Designing a minibinder against a Halorubraceae tRNA(adenine(34)) deaminase

This site on the tRNA(adenine(34)) deaminase from Halorubraceae posed a mixed chemical problem. Its strands offered backbone groups and hydrophobic side chains, while the surrounding helices set arginines close to glutamates. A binder had to cover the nonpolar surface while accommodating charges of both signs.

Target sequence: MALPPGDLPARFTDLIHEEHVREAIDLARSAAERGDDPYGSVLVRADADEVVMTERNAVVTEDDVRRHPELTLAHRAAREFSPAQRADLIMYTSTEPCPMCAGGIAHVGLGAVVHATSAERGAELYGADSCLPSTEVYDRLGSDVIAAGPVLPEEGDAVHQESGGAVDRTE

Starting minibinder, 82 residues: GEFYSYKELLTLLQKSPNAVEVIKKFLEGENDEEFFEKLEKYKDDPYDLANKVQDKMYDISENPEESAKLMKKLIKVIKEAN

The predicted pose of the binder on its target:
Amino acid sequence: MALPPGDLPARFTDLIHEEHVREAIDLARSAAERGDDPYGSVLVRADADEVVMTERNAVVTEDDVRRHPELTLAHRAAREFSPAQRADLIMYTSTEPCPMCAGGIAHVGLGAVVHATSAERGAELYGADSCLPSTEVYDRLGSDVIAAGPVLPEEGDAVHQESGGAVDRTE
Amino acid sequence: GEFYSYKELLTLLQKSPNAVEVIKKFLEGENDEEFFEKLEKYKDDPYDLANKVQDKMYDISENPEESAKLMKKLIKVIKEAN
């Protein structure tokens, strides 16, 4: 189960969670407007509460099923930050990571992930029979990644509802 | 560690119509025509442009600290050109 943001460890508790989630949602909307799936994510360094990177879904525009924003951010973080620095990074994402992205996040060792739309809610929105929540991936891997959400779930859901025909059910 | 402001970079890319020309000039010594083509491809999308510039600075630097120093220099040059 993802935590309420107020239950995050002290180093993450007082970050401006709603503002960062809203930015991820705005990126999701931007991705949809250009013809990609409606997903967006930002990466924040907790010690300064500052965004250091952003990504949008680019599966269609890059013709690459791997171009989910969460996995792309995890990959870039692995290149650009030390393990200790990555543990101080928190990802804000418009929708709870799919199993592919959760695996990448766990492997890279990000500190926390905060989502707007949950995997369960996403399944409802797209009429899917089931979902594999990111927390199950983290738990089964024995990962220290902390999952929190939902934050601004109605705003997150709205992007999917606005973009319904273009959405990839696996995100 | 060494840091630069991502939001400042993004704002400059959104507001500076000559940003691509300034970036090309700043990196002309790299002789990377493929990268310069990417800058033209993404010139109207500040998010993609920011991502490509961040990746390039990392690629030409020995470590993240040097990449951040180089990015700070670029940000200053873009500001001064505008």

All structures and effects on binding described here were computed, not measured. In the starting model, binder Y6 on helix 1 lay along target V51 to T54. Binder D45 and D48 paired with target R34 and R56, while binder N51, Q54 and D55, on helix 4, converged on target R76. Each variant was made from the best design at the time, called the baseline. Residues belong to the binder unless marked as the target's.

Next to the starting design, the Y58R variant was predicted to bind about equally well. On helix 4, tyrosine and arginine both hydrogen-bonded to the backbone of target R79 and rested against target R79 and E80. The long arginine side chain apparently stood in for the ring without adding a salt bridge. The baseline stayed as it was.

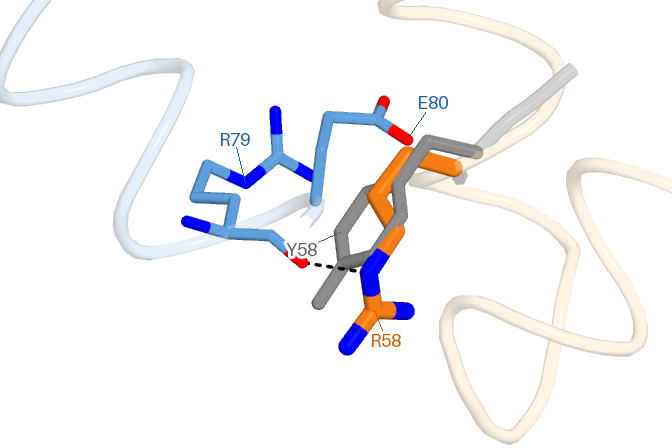
Y58R beside target R79 and E80, with the old side chain gray, the new one orange and target residues blue. The close-ups each come from a single predicted structure, whose polar contacts are dashed; the text counts only contacts that most of the models share.

The model estimated that G1S with N51F greatly diminished binding. Position 1 had no lasting contact in either form. N51 had hydrogen-bonded to the target's T54 backbone, E55 and R76, whereas phenylalanine only leaned on target E55, T72 and R76. The salt bridge from D55 to target R76 also disappeared, and K52 came near the like charge of target R67. Losing this polar network was the likelier cause, though neither swap was tested alone.

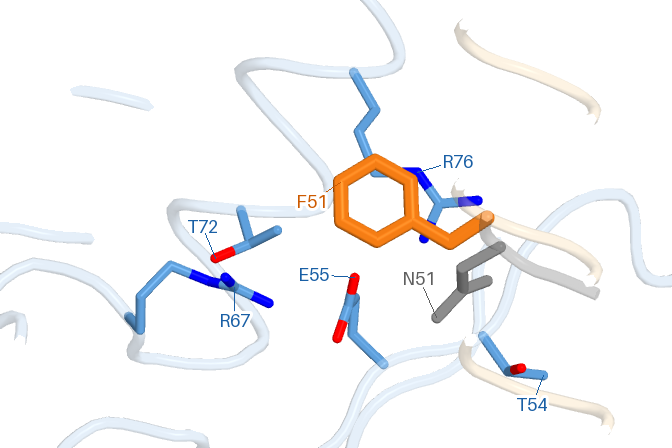
N51F among target T54, E55, R67, T72 and R76.

With Y6W, D45E and D48W, the binder was expected to grip the target far worse. The swaps enlarged the ring lying on the target strand and altered both acids facing target R34 and R56, removing one charge entirely. The variant could not be placed reliably on the target, so there were no new contacts to show which swap did the harm.

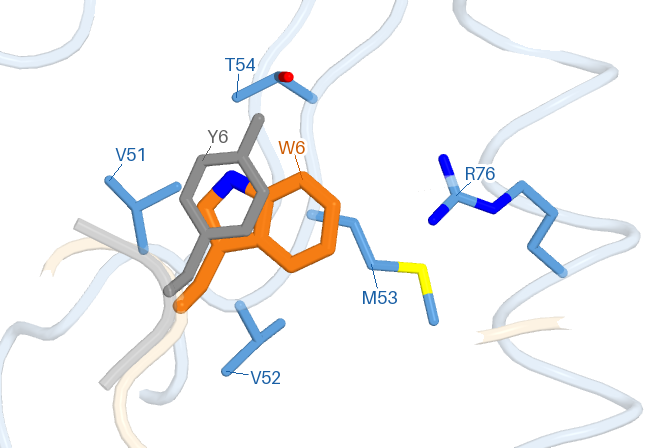
Y6W beside target V51, V52, M53, T54 and R76.

Together, D48E and Y58R rendered the binder stickier toward the target in the prediction. On helix 4, E48 kept the salt bridges to target R34 and R56 despite approaching the like charge of target E55. R58 kept the bond to the target's R79 backbone and lay against target E80. Since Y58R alone had been neutral, the gain pointed to D48E, by itself or in concert with R58, perhaps because the longer acid reached the arginines more comfortably. Both swaps entered the baseline.

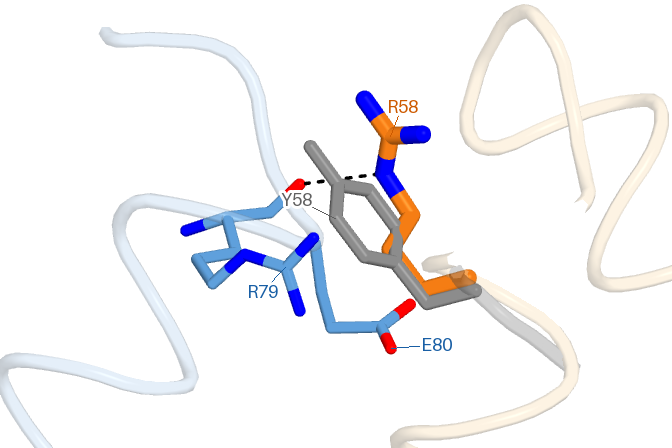
Y58R beside target R79 and E80.

Carrying R58D, the binder formed a weaker predicted interaction than the baseline did. Aspartate lost the hydrogen bond to the target's R79 backbone and put a negative charge beside target E80, while Y47 lost touch with target R56. Tyrosine and arginine had both offered reach and a hydrogen-bond donor, so a short acid probably suited neither the distance nor the local charge.

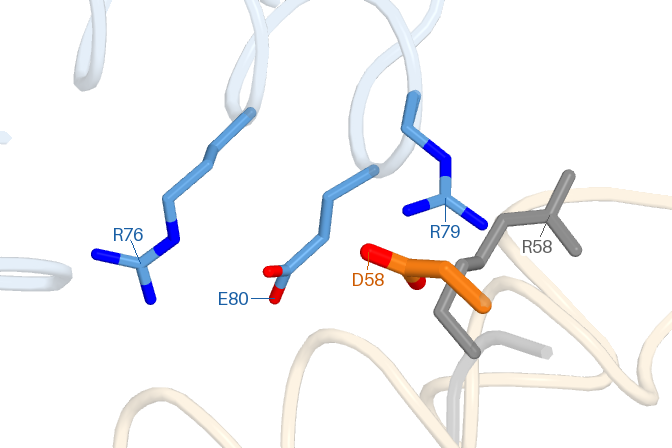
R58D near target R76, R79 and E80.

Modelling Q54Y suggested much poorer binding. From helix 4, the glutamine had hydrogen-bonded to the target's V52 backbone and to target R76. A rigid, bulky ring may have been unable to fit where the flexible amide sat, but no dependable arrangement of the complex emerged to confirm this.

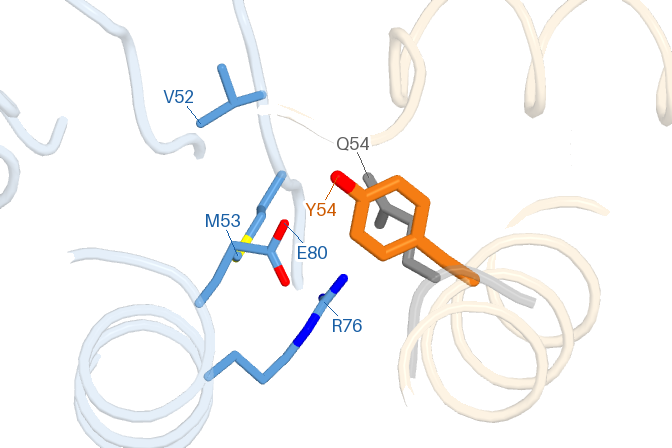
Q54Y beside target V52, M53, R76 and E80.

Compared with the baseline, the N51Q variant was predicted to bind worse. Glutamine still touched target R76 but made none of asparagine's hydrogen bonds to target T54, E55 and R76, and a contact gained between Y6 and target M53 did not compensate. The amide was the same, just one methylene farther out, which suggested that this position depended on length as well as polarity.

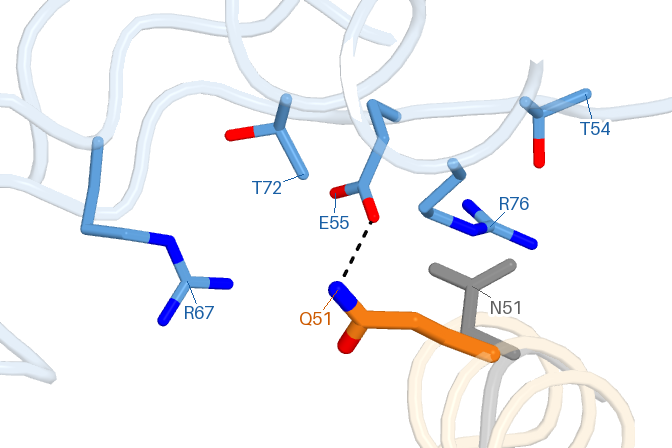
N51Q among target T54, E55, R67, T72 and R76.

The model estimated that F3A, Y47F and Q54M together boosted binding. In the N-terminal loop, F3 had rested on target R45, whereas A3 met target E50. On helix 4, F47 kept the tyrosine's contacts with target L27 and R56 and added target S30. M54 traded glutamine's hydrogen bonds for packing against target V51 and M53, a nonpolar patch that a flexible methionine plausibly fitted better than tyrosine had.

The binder also shifted on the target. Y4 now reached the target's E50 and V51 backbone, Y6 met target E23 but lost its hydrogen bond to target T54, and D45 let go of target R34. No single swap could be credited, and all three were carried forward.

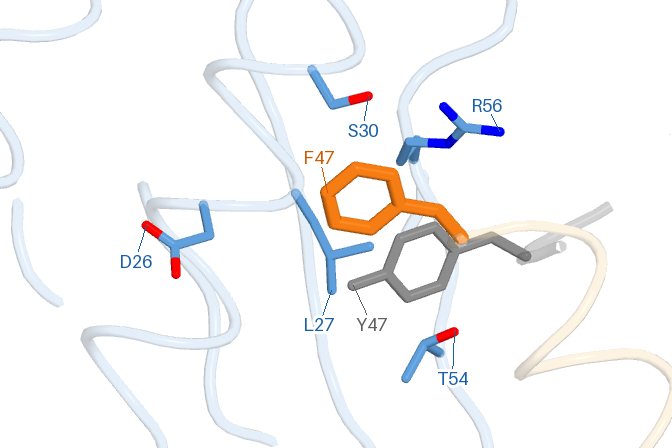
Y47F among target D26, L27, S30, T54 and R56.

With A3S and R58K, the binder's computed grip on the target was far worse. In the shifted baseline, R58 formed a salt bridge with target E80, hydrogen-bonded to the target's V52 backbone and lay across target V52 and M53. Lysine kept the charge but lacked arginine's broad array of donors, and serine made the contact point for target E50 more polar. Either could have mattered, and the variant's placement was too uncertain to say more.

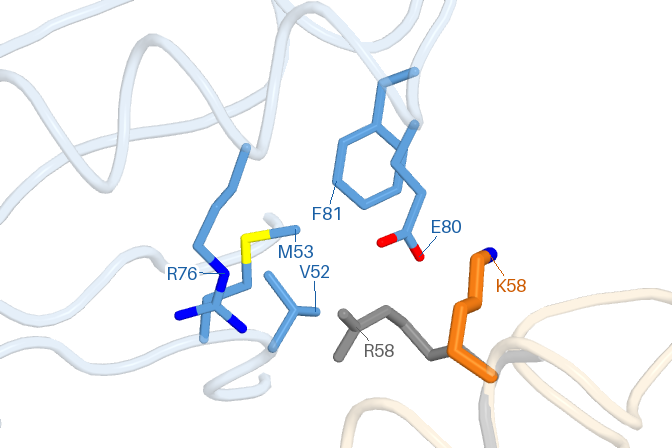
R58K, laid onto the earlier design's pose, near target V52, M53, R76, E80 and F81.

Y6D, D55E and A68D rendered the modelled binder much less sticky toward the target. Y6 had packed against target E23, V51 and T54, D55 had paired with target R76 close to target E80, and A68 on helix 5 had only grazed target E50. No trustworthy complex resulted. Removing a ring and adding acids near target glutamates were plausible liabilities, but their effects could not be separated.

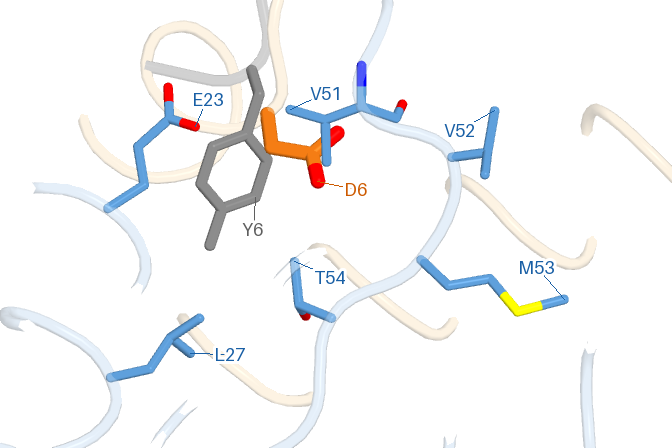
Y6D, laid onto the earlier design's pose, near target E23, L27 and V51 to T54.

Carrying A3F, Y6F and P64E, the binder was predicted to interact far more weakly than the baseline. The swaps restored bulk at a position now facing target E50, removed the hydroxyl from Y6, and replaced a helix 5 proline that had touched target R45. The model settled on no clear binding mode, leaving the loss unexplained by contacts.

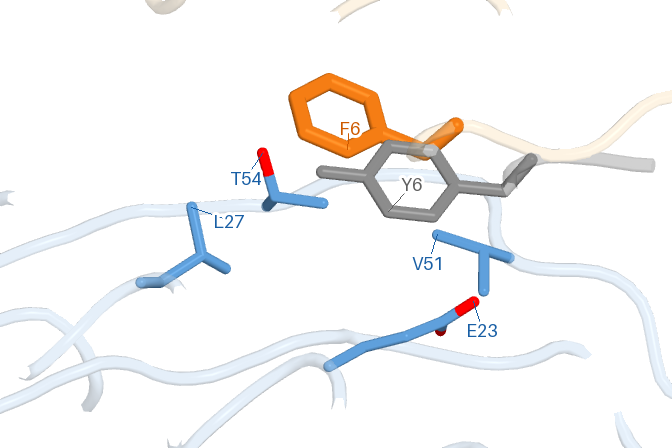
Y6F beside target E23, L27, V51 and T54.

The calculation for P64F suggested better binding. Where proline had touched only target R45, phenylalanine also reached target V52 and F81, probably helping by covering more hydrophobic surface. The backbones of E2 and Y4 gained hydrogen bonds to target R45 and E50, respectively, and R58 exchanged packing on target V52 for target F81. This variant became the baseline.

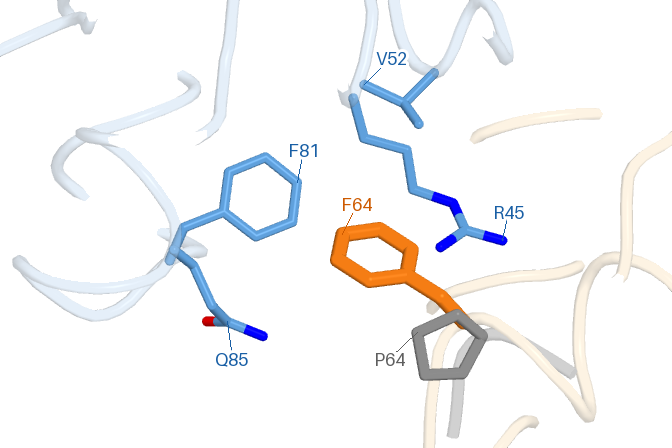
P64F among target R45, V52, F81 and Q85.

Next to that baseline, the D45A variant was predicted to bind far worse. D45, in the loop before helix 4, had formed a salt bridge with target R56, whereas alanine made no persistent contact. E48 regained a salt bridge to target R34, but this did not make up the loss. The loop acid therefore appeared to be an important anchor.

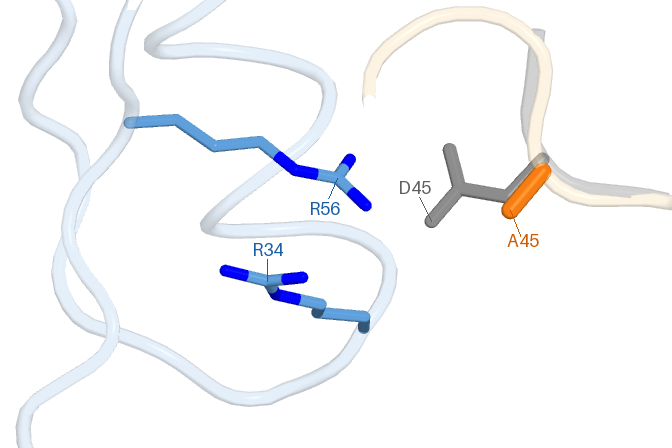
D45A near target R34 and R56.

The model estimated that Y4M, Y6L and D55E sharply diminished binding. Both tyrosines along the target strand became aliphatic, and the acid paired with target R76 grew longer. Methionine could not supply the hydroxyl that Y4 had offered to the target's V51 backbone, but without a credible bound structure the responsible swap remained unknown.

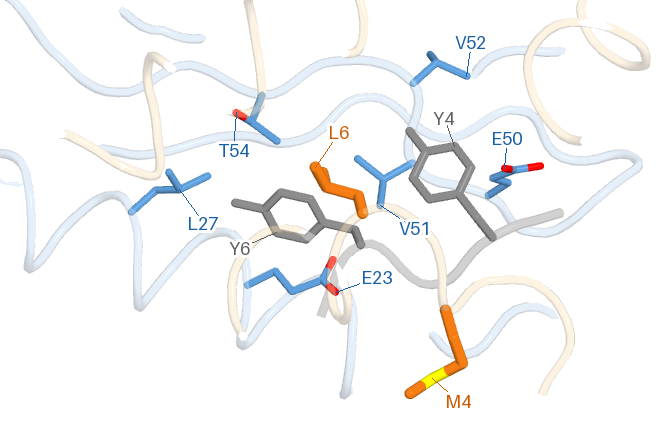
Y6L and Y4M near target E23, L27, E50, V51, V52 and T54.

With Y4F and R58I, the binder was expected to hold the target far less well. F4 kept the backbone hydrogen bond and packing with target E50 but lost the bond to the target's V51 backbone. I58 lay against target V52 and F81, giving up arginine's bond to the target's V52 backbone and its salt bridge with target E80, which now had the binder's acidic D59 nearby. Packing apparently could not replace these polar links, although each swap's share was unresolved.

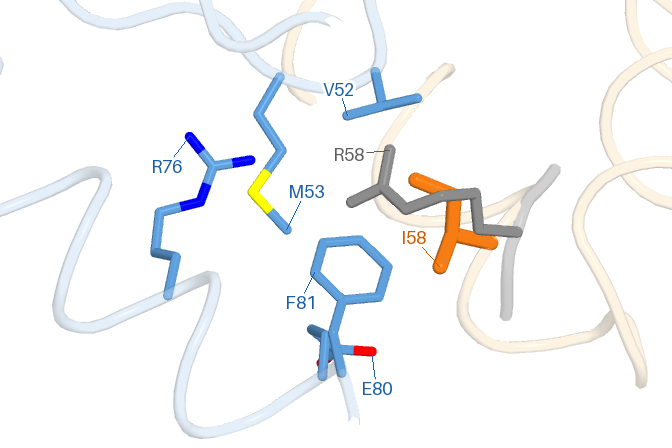
R58I among target V52, M53, R76, E80 and F81.

The best design overall was the P64F variant, which carried F3A, Y47F, D48E, Q54M, Y58R and P64F. Its interface was modelled with confidence, and it was predicted to bind far better than the start.

Final sequence: GEAYSYKELLTLLQKSPNAVEVIKKFLEGENDEEFFEKLEKYKDDPFELANKVMDKMRDISENFEESAKLMKKLIKVIKEAN

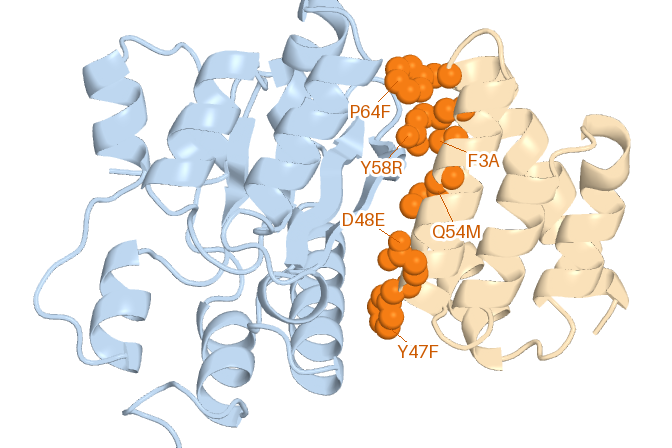
The whole final complex, with the target pale blue, the binder pale orange and the side chains that differ from the start as orange spheres.

Overall, the predictions favored precise polar anchors combined with hydrophobic cover. The anchors were acids at binder positions 45 and 48 facing target R56, with glutamate preferred at 48, and a short amide at 51 linking target T54 and R76. D55 also paired with target R76, and arginine at 58 joined the target's V52 backbone to its E80. The cover came from phenylalanine at 64 on target R45, V52 and F81, methionine at 54 on target M53, and phenylalanine at 47 near target L27, with a small A3 and tyrosines at 4 and 6 along the target strand. Support for the preferred residues at 3, 4, 6, 47, 54 and 55 was less direct, since it came from combined swaps.

The predictions argued against removing the acid at 45, lengthening the side chain at 51, placing tyrosine at 54, or setting an acid at 58 beside target E80. Every combination that replaced Y4 or Y6 also fared far worse in the model, which favored leaving both in place.